The starting design was a helical minibinder of 88 residues, modelled against a bacterial nuclear transport factor 2 family protein. All structures and outcomes here came from computation, not from an assay.

Target sequence: MSTQATETIKALYAAFARGDVGAVLAALDPEIEWTEAEGFPYGGTYRGPQAVLEGVFMRLGSEWEGFAAVPEEFVSENDTVVALGAYSGKYKATGKSFRAPFVHVWRLKEGKAAAFCQHTDTLLVQRALEP

Starting design: MKEKLKEIKKRMFEAIDKYAEVEKENGDEEKMEELENEGKEILEEYKAVKDKADPEDSRKTFNSMVEYGAEKSGRMINKMLNKLYGLN

Predicted starting complex, target first:
Amino acid sequence: MSTQATETIKALYAAFARGDVGAVLAALDPEIEWTEAEGFPYGGTYRGPQAVLEGVFMRLGSEWEGFAAVPEEFVSENDTVVALGAYSGKYKATGKSFRAPFVHVWRLKEGKAAAFCQHTDTLLVQRALEP
Amino acid sequence: MKEKLKEIKKRMFEAIDKYAEVEKENGDEEKMEELENEGKEILEEYKAVKDKADPEDSRKTFNSMVEYGAEKSGRMINKMLNKLYGLN
């Protein structure tokens, strides 16, 4: 049986997949620390939903065609949820497509995502970014 | 700046409440678009203030506005964000 933490994170991916940005942002703690992997184009740590919107979501929407983050498996313990899945998309500037595995580590606090950490194969990502 | 953030939040909640009421009553598209534009303008005000305000207060204010909008009318929040950021 899925934990409540896992169901919260599943709903977040579903909202992201349907483009419901408002629902995604509402699920984030106001003090969330969102870490993008070094080597992903948006590498760094963003504090709070607005910073994540502007630093990550907005850029994914404008710079990629068909960017998708599809979770395939979830493992959880207490308030930590690990989502394993695959990215896919086409970088507009180069016209190159990619597919890369990801591991996302989420930490929940009082029913909201308080931390996110991205891990992925940044070599595959970098190949799509380079002409 | 804390009082300015409180005013911004109050105006956003009022706009969201009006939008939800119009949406429920008759779905008047012209009035709803006016309120969406009003919401966009309020967010622009927020962006102008946030860098001068306490960062924690700013983040709580942003979260409160989005959370209230998502609860009352996800349509308005998404339309407002699309107008401001071009997210579609």

The binder's third helix lay across the site. Its R59 formed a salt bridge with target E31 while resting against target R47, and its E56 also sat near E31. Binder F62 met target P49 and Q50, and binder V66 covered target G22, L25 and A26. Binder N63 touched target P30 and hydrogen-bonded to the target's L28 backbone and K112, which also paired with binder E67.

From the second helix, Y46 and K50 reached target Q50, and K47 paired with target E54. From the fourth, N78 hydrogen-bonded to target D20 and the backbone of V21 and G22. Binder Y85 hydrogen-bonded to target E54 and, together with binder L87, covered the target's hydrophobic V21, L53 and M58.

## R59N and I77N

Under the R59N and I77N variant, interaction with the target was predicted to be strongly disfavoured relative to the start. Binder R59 had paired with target E31, and binder I77 had grazed target G22. The variant could not be placed reliably, so no new contacts could be read and neither swap could be singled out. The start remained the running best.

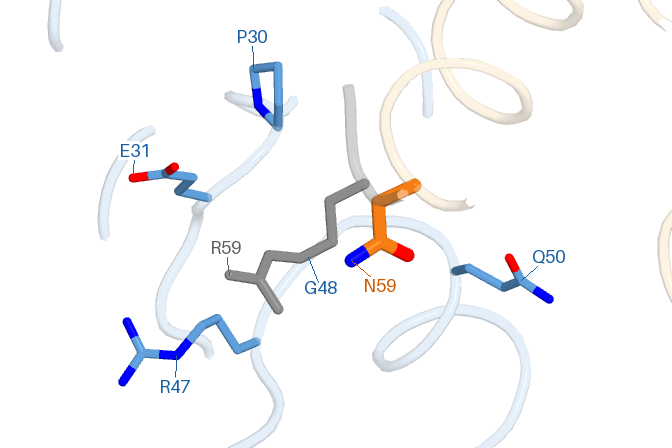
R59N is shown with the old side chain in gray, the new one in orange, and target residues including E31 and R47 in blue. Here and below, any dashes link polar atoms that lie close in one sampled model; only those that persist from model to model count as bonds in the text.

## I77L and N82D

Once I77L and N82D were made, the predicted interaction was strengthened, and both swaps were carried forward. On the binder's fourth helix, L77 settled against target G22, while position 82 had no consistent contact before or after. Binder N78 lost its bond to the target V21 backbone. Leucine may fit better over the surface that glycine leaves open, though the swaps were not separated.

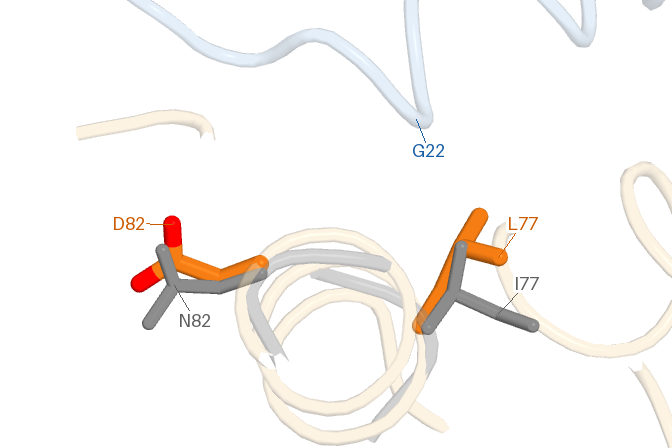
I77L and N82D are shown with target G22.

## E56D

For the binder carrying E56D, predicted association was disfavoured relative to the running best, and the swap was dropped. Shortening this third-helix side chain still left a negative charge near target E31. The contacts did not explain why aspartate fared worse than glutamate.

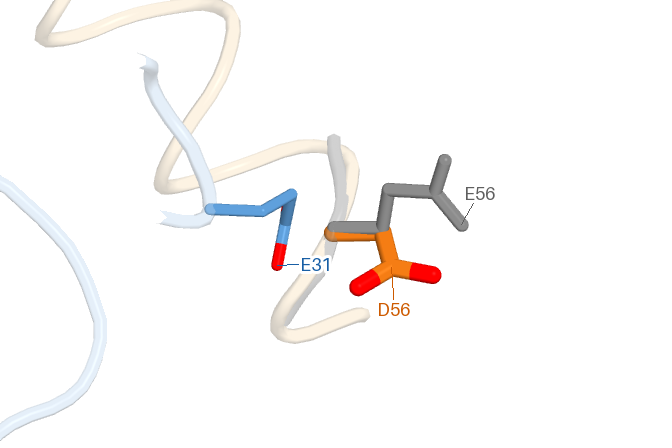
E56D is shown beside target E31.

## E56K and L84V

With E56K and L84V, interaction was predicted to be favoured, and this variant became the running best. Binder K56 lay against target E31, while position 84 on the fourth helix made no lasting contact either way. Binder K47 lost its salt bridge to target E54. Relief of repulsion near E31 plausibly outweighed that loss, although L84V may have contributed.

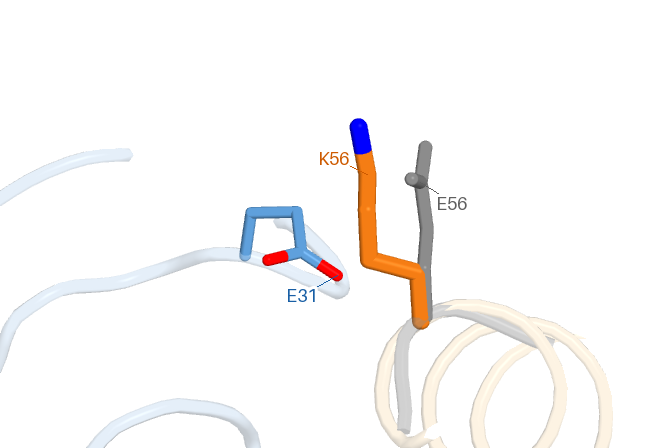
E56K is shown beside target E31.

## K56R and L77T

After K56R and L77T, the modelled interaction stayed about level with the running best, and neither was kept. Binder R56 only brushed target E31, as binder T77 did target G22. Elsewhere, binder F62 gained contact with target L25, V66 with target G22, and N78 with the target V21 backbone. These gains may have offset the looser fit.

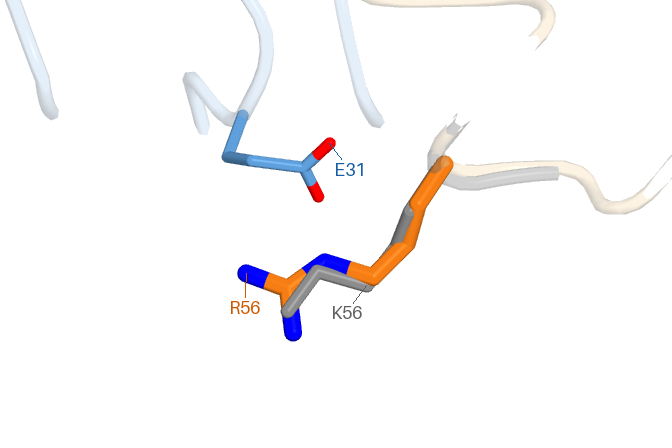
K56R is shown with target E31.

## R59Q

For the binder carrying R59Q, computed association fell far below the running best, which stood. Glutamine gave up the salt bridge to target E31 and merely skimmed target P30 and R47. Binder N63 gained contact with target P49, but binder Y85 lost its hydrogen bond to target E54. This lone swap suggested that arginine's reach and pairing with E31 outweighed any repulsion from R47.

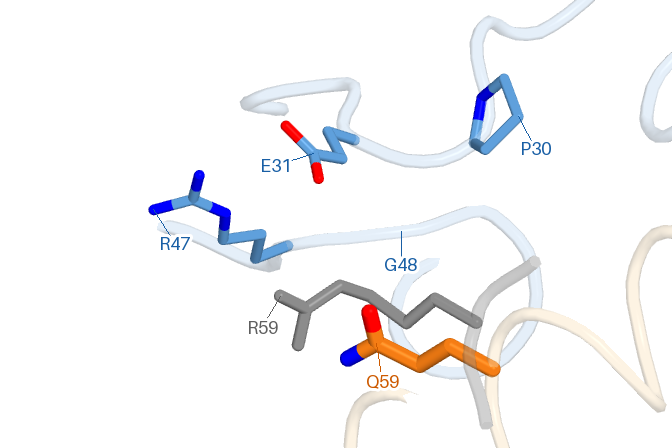
R59Q is shown among target P30, E31, R47 and G48.

## R59E and L87E

Under the R59E and L87E variant, interaction was predicted to be heavily disfavoured, and both swaps were discarded. Neither glutamate held a contact with the target. One replaced the positive partner of target E31, and the other replaced a loop leucine that had covered target V21, L53 and M58. Binder F62 also left target P49, and binder Y85 lost its bond to target E54. Either charge mismatch or lost hydrophobic cover could have been costly.

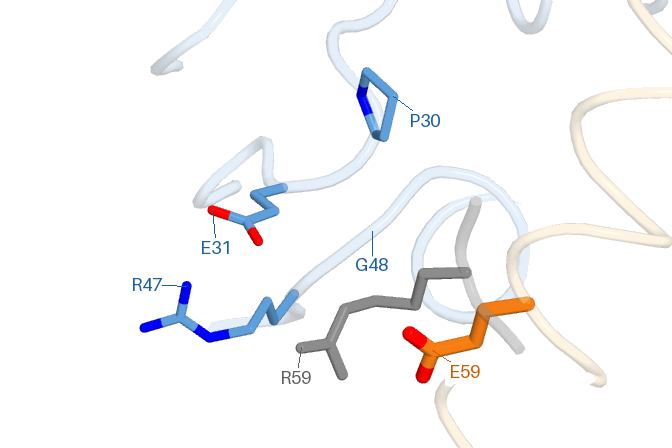
R59E is shown among target P30, E31, R47 and G48.

## R59Q and N63Y

Once R59Q and N63Y were made, the predicted interaction was severely undermined, so the running best stayed. In that design, binder N63 retained only its contact with target P30. Tyrosine added contact with target P49 and hydrogen bonds to the target's K112 and A26 and L28 backbone. However, binder Q59 lacked the bridge to target E31, and contacts shifted around binder K50, F62 and Y85. R59Q had been very damaging alone, so tyrosine's own effect remained unclear.

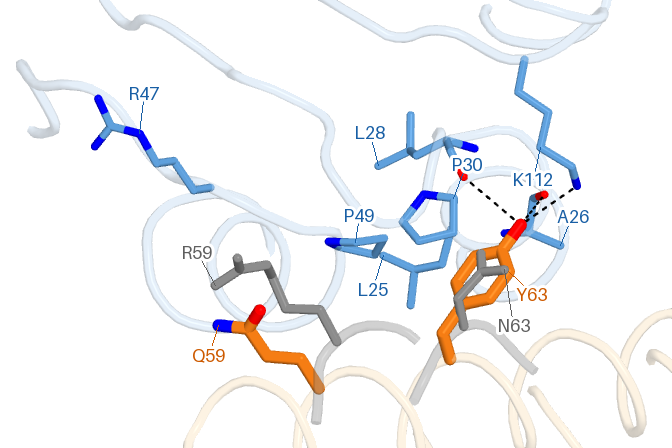
N63Y and R59Q are shown with target residues including A26, L28, P30, R47 and K112.

## N63Q

For the binder carrying N63Q, predicted association was favoured over the running best, and the swap was retained. Glutamine kept the contact with target P30, added target P49, and hydrogen-bonded to the backbone of target L25 and L28. Its extra methylene probably brought the amide within easier reach of that backbone from the third helix.

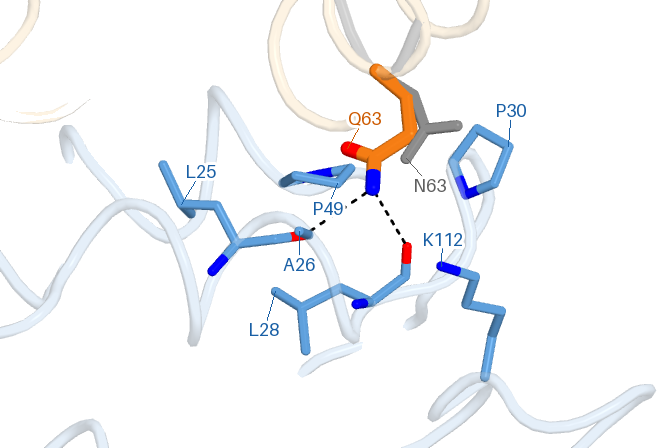
N63Q is shown with target residues including L25, L28, P30 and P49.

## L77F and L81V

With L77F and L81V on the fourth helix, interaction was predicted to be disfavoured, and the pair was dropped. Binder F77 still rested on target G22. Binder L81 had lightly touched target V21, G22, L25 and L53, whereas valine sat against L53 alone. Binder Q63 lost contact with target P49, L87 with target V21, and Y85 its bond to target Q50. Redistributing bulk may have shifted the helix, but neither swap was isolated.

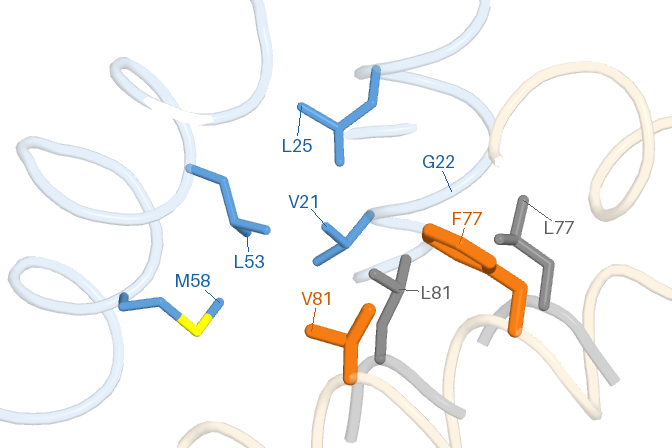
L77F and L81V are shown with target V21, G22, L25, L53 and M58.

## K50Q

Once K50Q was made, the computed interaction was roughly preserved, and the running best kept its lysine. The new second-helix glutamine hydrogen-bonded to target Q50, against which lysine had leaned. Binder Y85 lost its own bond to that residue, so the exchange may have cancelled out.

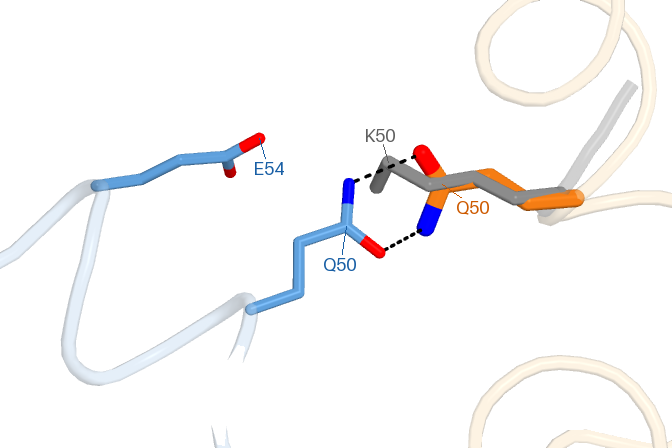
The binder's K50Q swap is shown with target Q50 and E54.

## K60L and N88S

For the binder carrying K60L and N88S, predicted association was on par with the running best, and neither swap was adopted. Binder position 60 only grazed target P30 with either side chain, and terminal position 88 never held a contact. Binder F62 gained contact with target L25 without evident benefit.

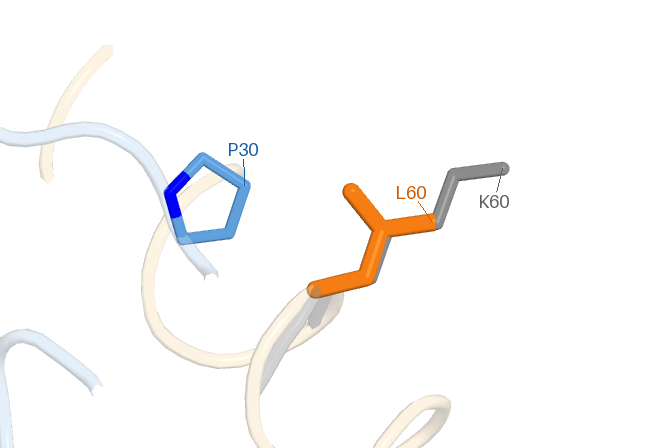
K60L is shown near target P30.

## L77K

Under the L77K variant, interaction was predicted to be sharply disfavoured, and leucine stayed. Lysine lost the contact with target G22, and a new bond from binder Q63 to the target A26 backbone did not compensate. Since threonine had been tolerated alongside K56R, charge or length seemed a likelier problem than polarity alone.

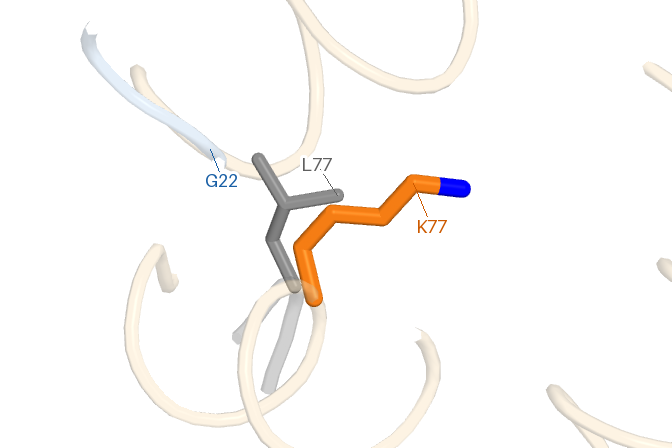
L77K is shown near target G22.

## Q63L and Y85F

After Q63L and Y85F, the modelled interaction was greatly weakened, and neither was kept. Binder L63 lay on target A26 and P30 but could not form glutamine's backbone bonds. Binder F85 still covered target L53, E54 and M58, but lacked the hydroxyl that had bonded to target Q50. Both swaps removed hydrogen bonding, and this variant could not apportion the cost.

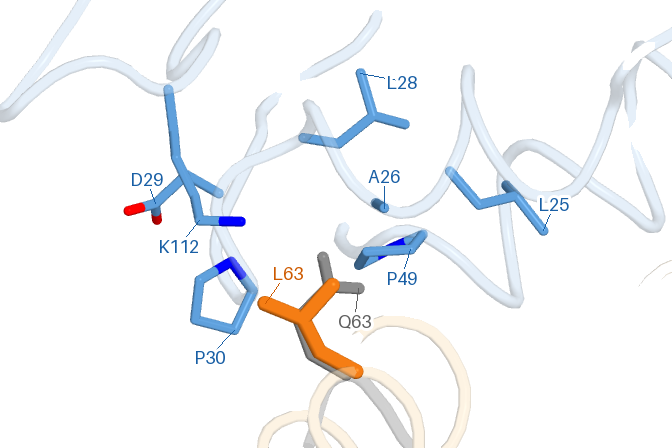
Q63L is shown with target residues including L25, A26, L28 and P30.

## K72F

For the binder carrying K72F, computed association roughly matched the running best, which was unchanged. Neither side chain engaged the target from this third-helix position, probably explaining why so different a residue mattered so little.

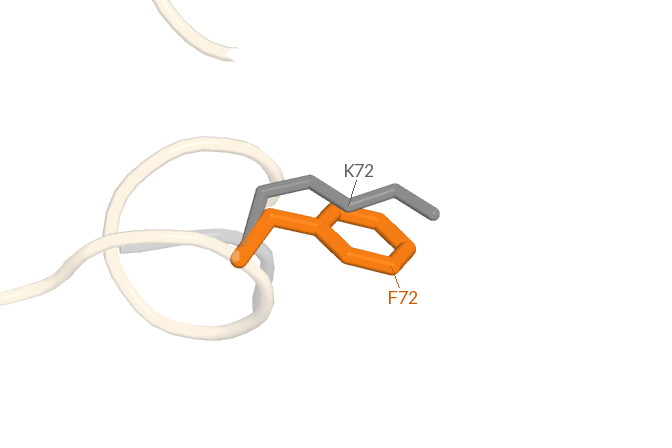
K72F is shown with no target residue near enough to draw.

## Q63L and N78D

With Q63L and N78D, interaction was predicted to be strongly disfavoured, and the variant was set aside. Binder L63 again touched target A26 and P30 without hydrogen bonding. Binder D78 lost asparagine's bonds to target D20 and the G22 backbone, only brushing target G19. Repulsion from D20 was plausible but not isolated. Binder R59 gained contact with target P30.

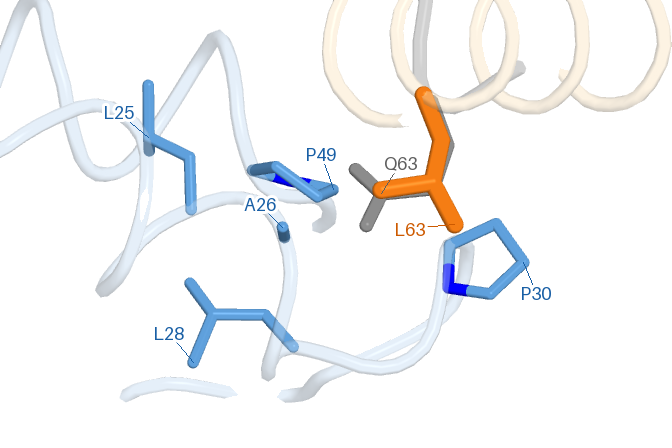
Q63L is shown with target L25, A26, L28, P30 and P49.

## Q63V

Once Q63V was made, the predicted interaction was badly undermined, and glutamine stayed. Valine preserved contact with target P30 and P49 but lost the bonds to the target's L25 and L28 backbone. Covering the prolines was apparently not enough.

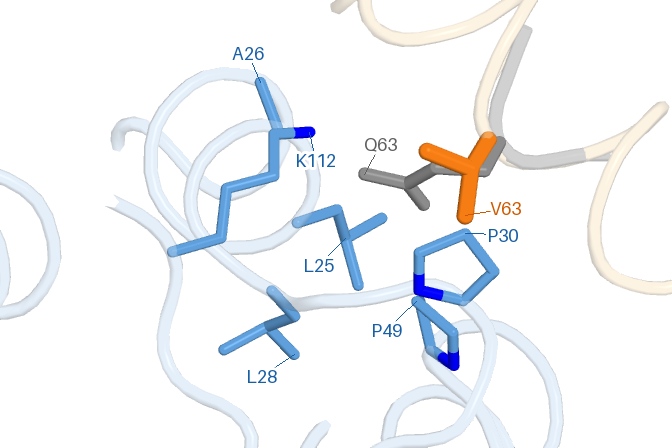
Q63V is shown with target residues including L25, L28, P30 and P49.

## Q63L

For the binder carrying Q63L alone, predicted association was far below the running best, and the swap was rejected. Leucine touched only target P30, and binder R59 no longer lay closely against target E31. The missing backbone bonds were again the likely cause. This swap could by itself have accounted for both earlier setbacks that included it, leaving Y85F and N78D unresolved.

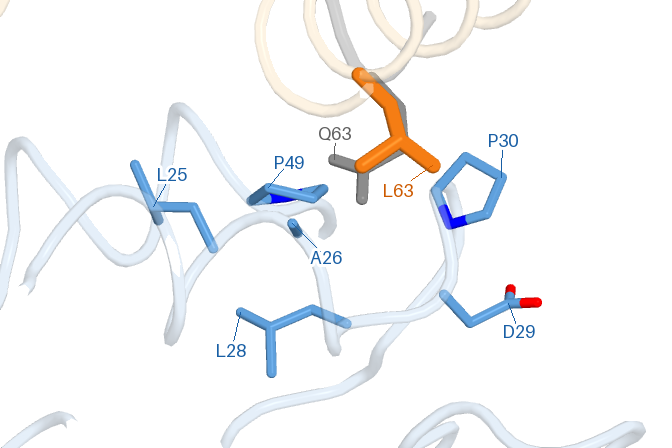
Q63L is shown with target residues including L25, L28, D29 and P30.

## The overall best design

The best design came from the N63Q variant and carried E56K, N63Q, I77L, N82D and L84V. It was predicted to bind far better than the start, with a confidently modelled interface.

Final design: MKEKLKEIKKRMFEAIDKYAEVEKENGDEEKMEELENEGKEILEEYKAVKDKADPKDSRKTFQSMVEYGAEKSGRMLNKMLDKVYGLN

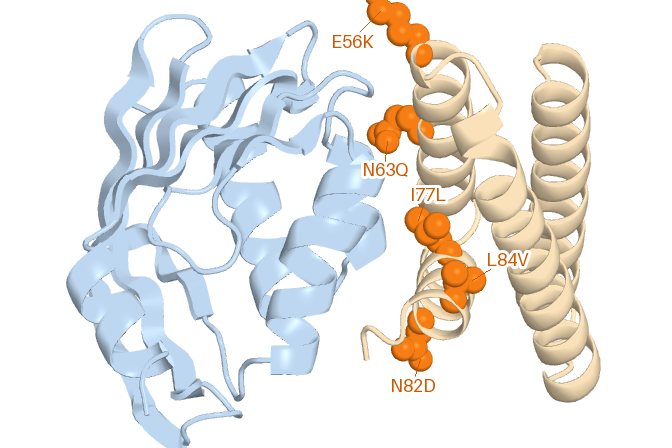
The whole final complex is shown with the target pale blue, the binder pale orange, and side chains that differ from the start as orange spheres.

## What this target wants

The predictions most clearly favoured arginine at binder position 59, pairing with target E31, and glutamine at binder position 63, reaching the backbone of target L25 and L28. Over target G22, they favoured an uncharged, moderately sized residue at binder position 77, leucine in the best design. Lysine at binder position 56 appeared preferable to an acid near target E31, though that gain came with another swap.

The best model also placed binder F62, V66, Y85 and L87 on largely hydrophobic target surface. It paired binder N78 with target D20, E67 with target K112, and Y46 and Y85 with target Q50. None of these binder residues was changed alone. Binder positions 50, 60, 72 and 88 tolerated the swaps tried.

The predictions argued against losing the salt bridge at binder position 59, putting leucine or valine at 63, placing lysine at 77, or using aspartate at 56. On the weaker evidence of paired swaps, they also discouraged an acid at 87, and phenylalanine at 77 combined with valine at 81.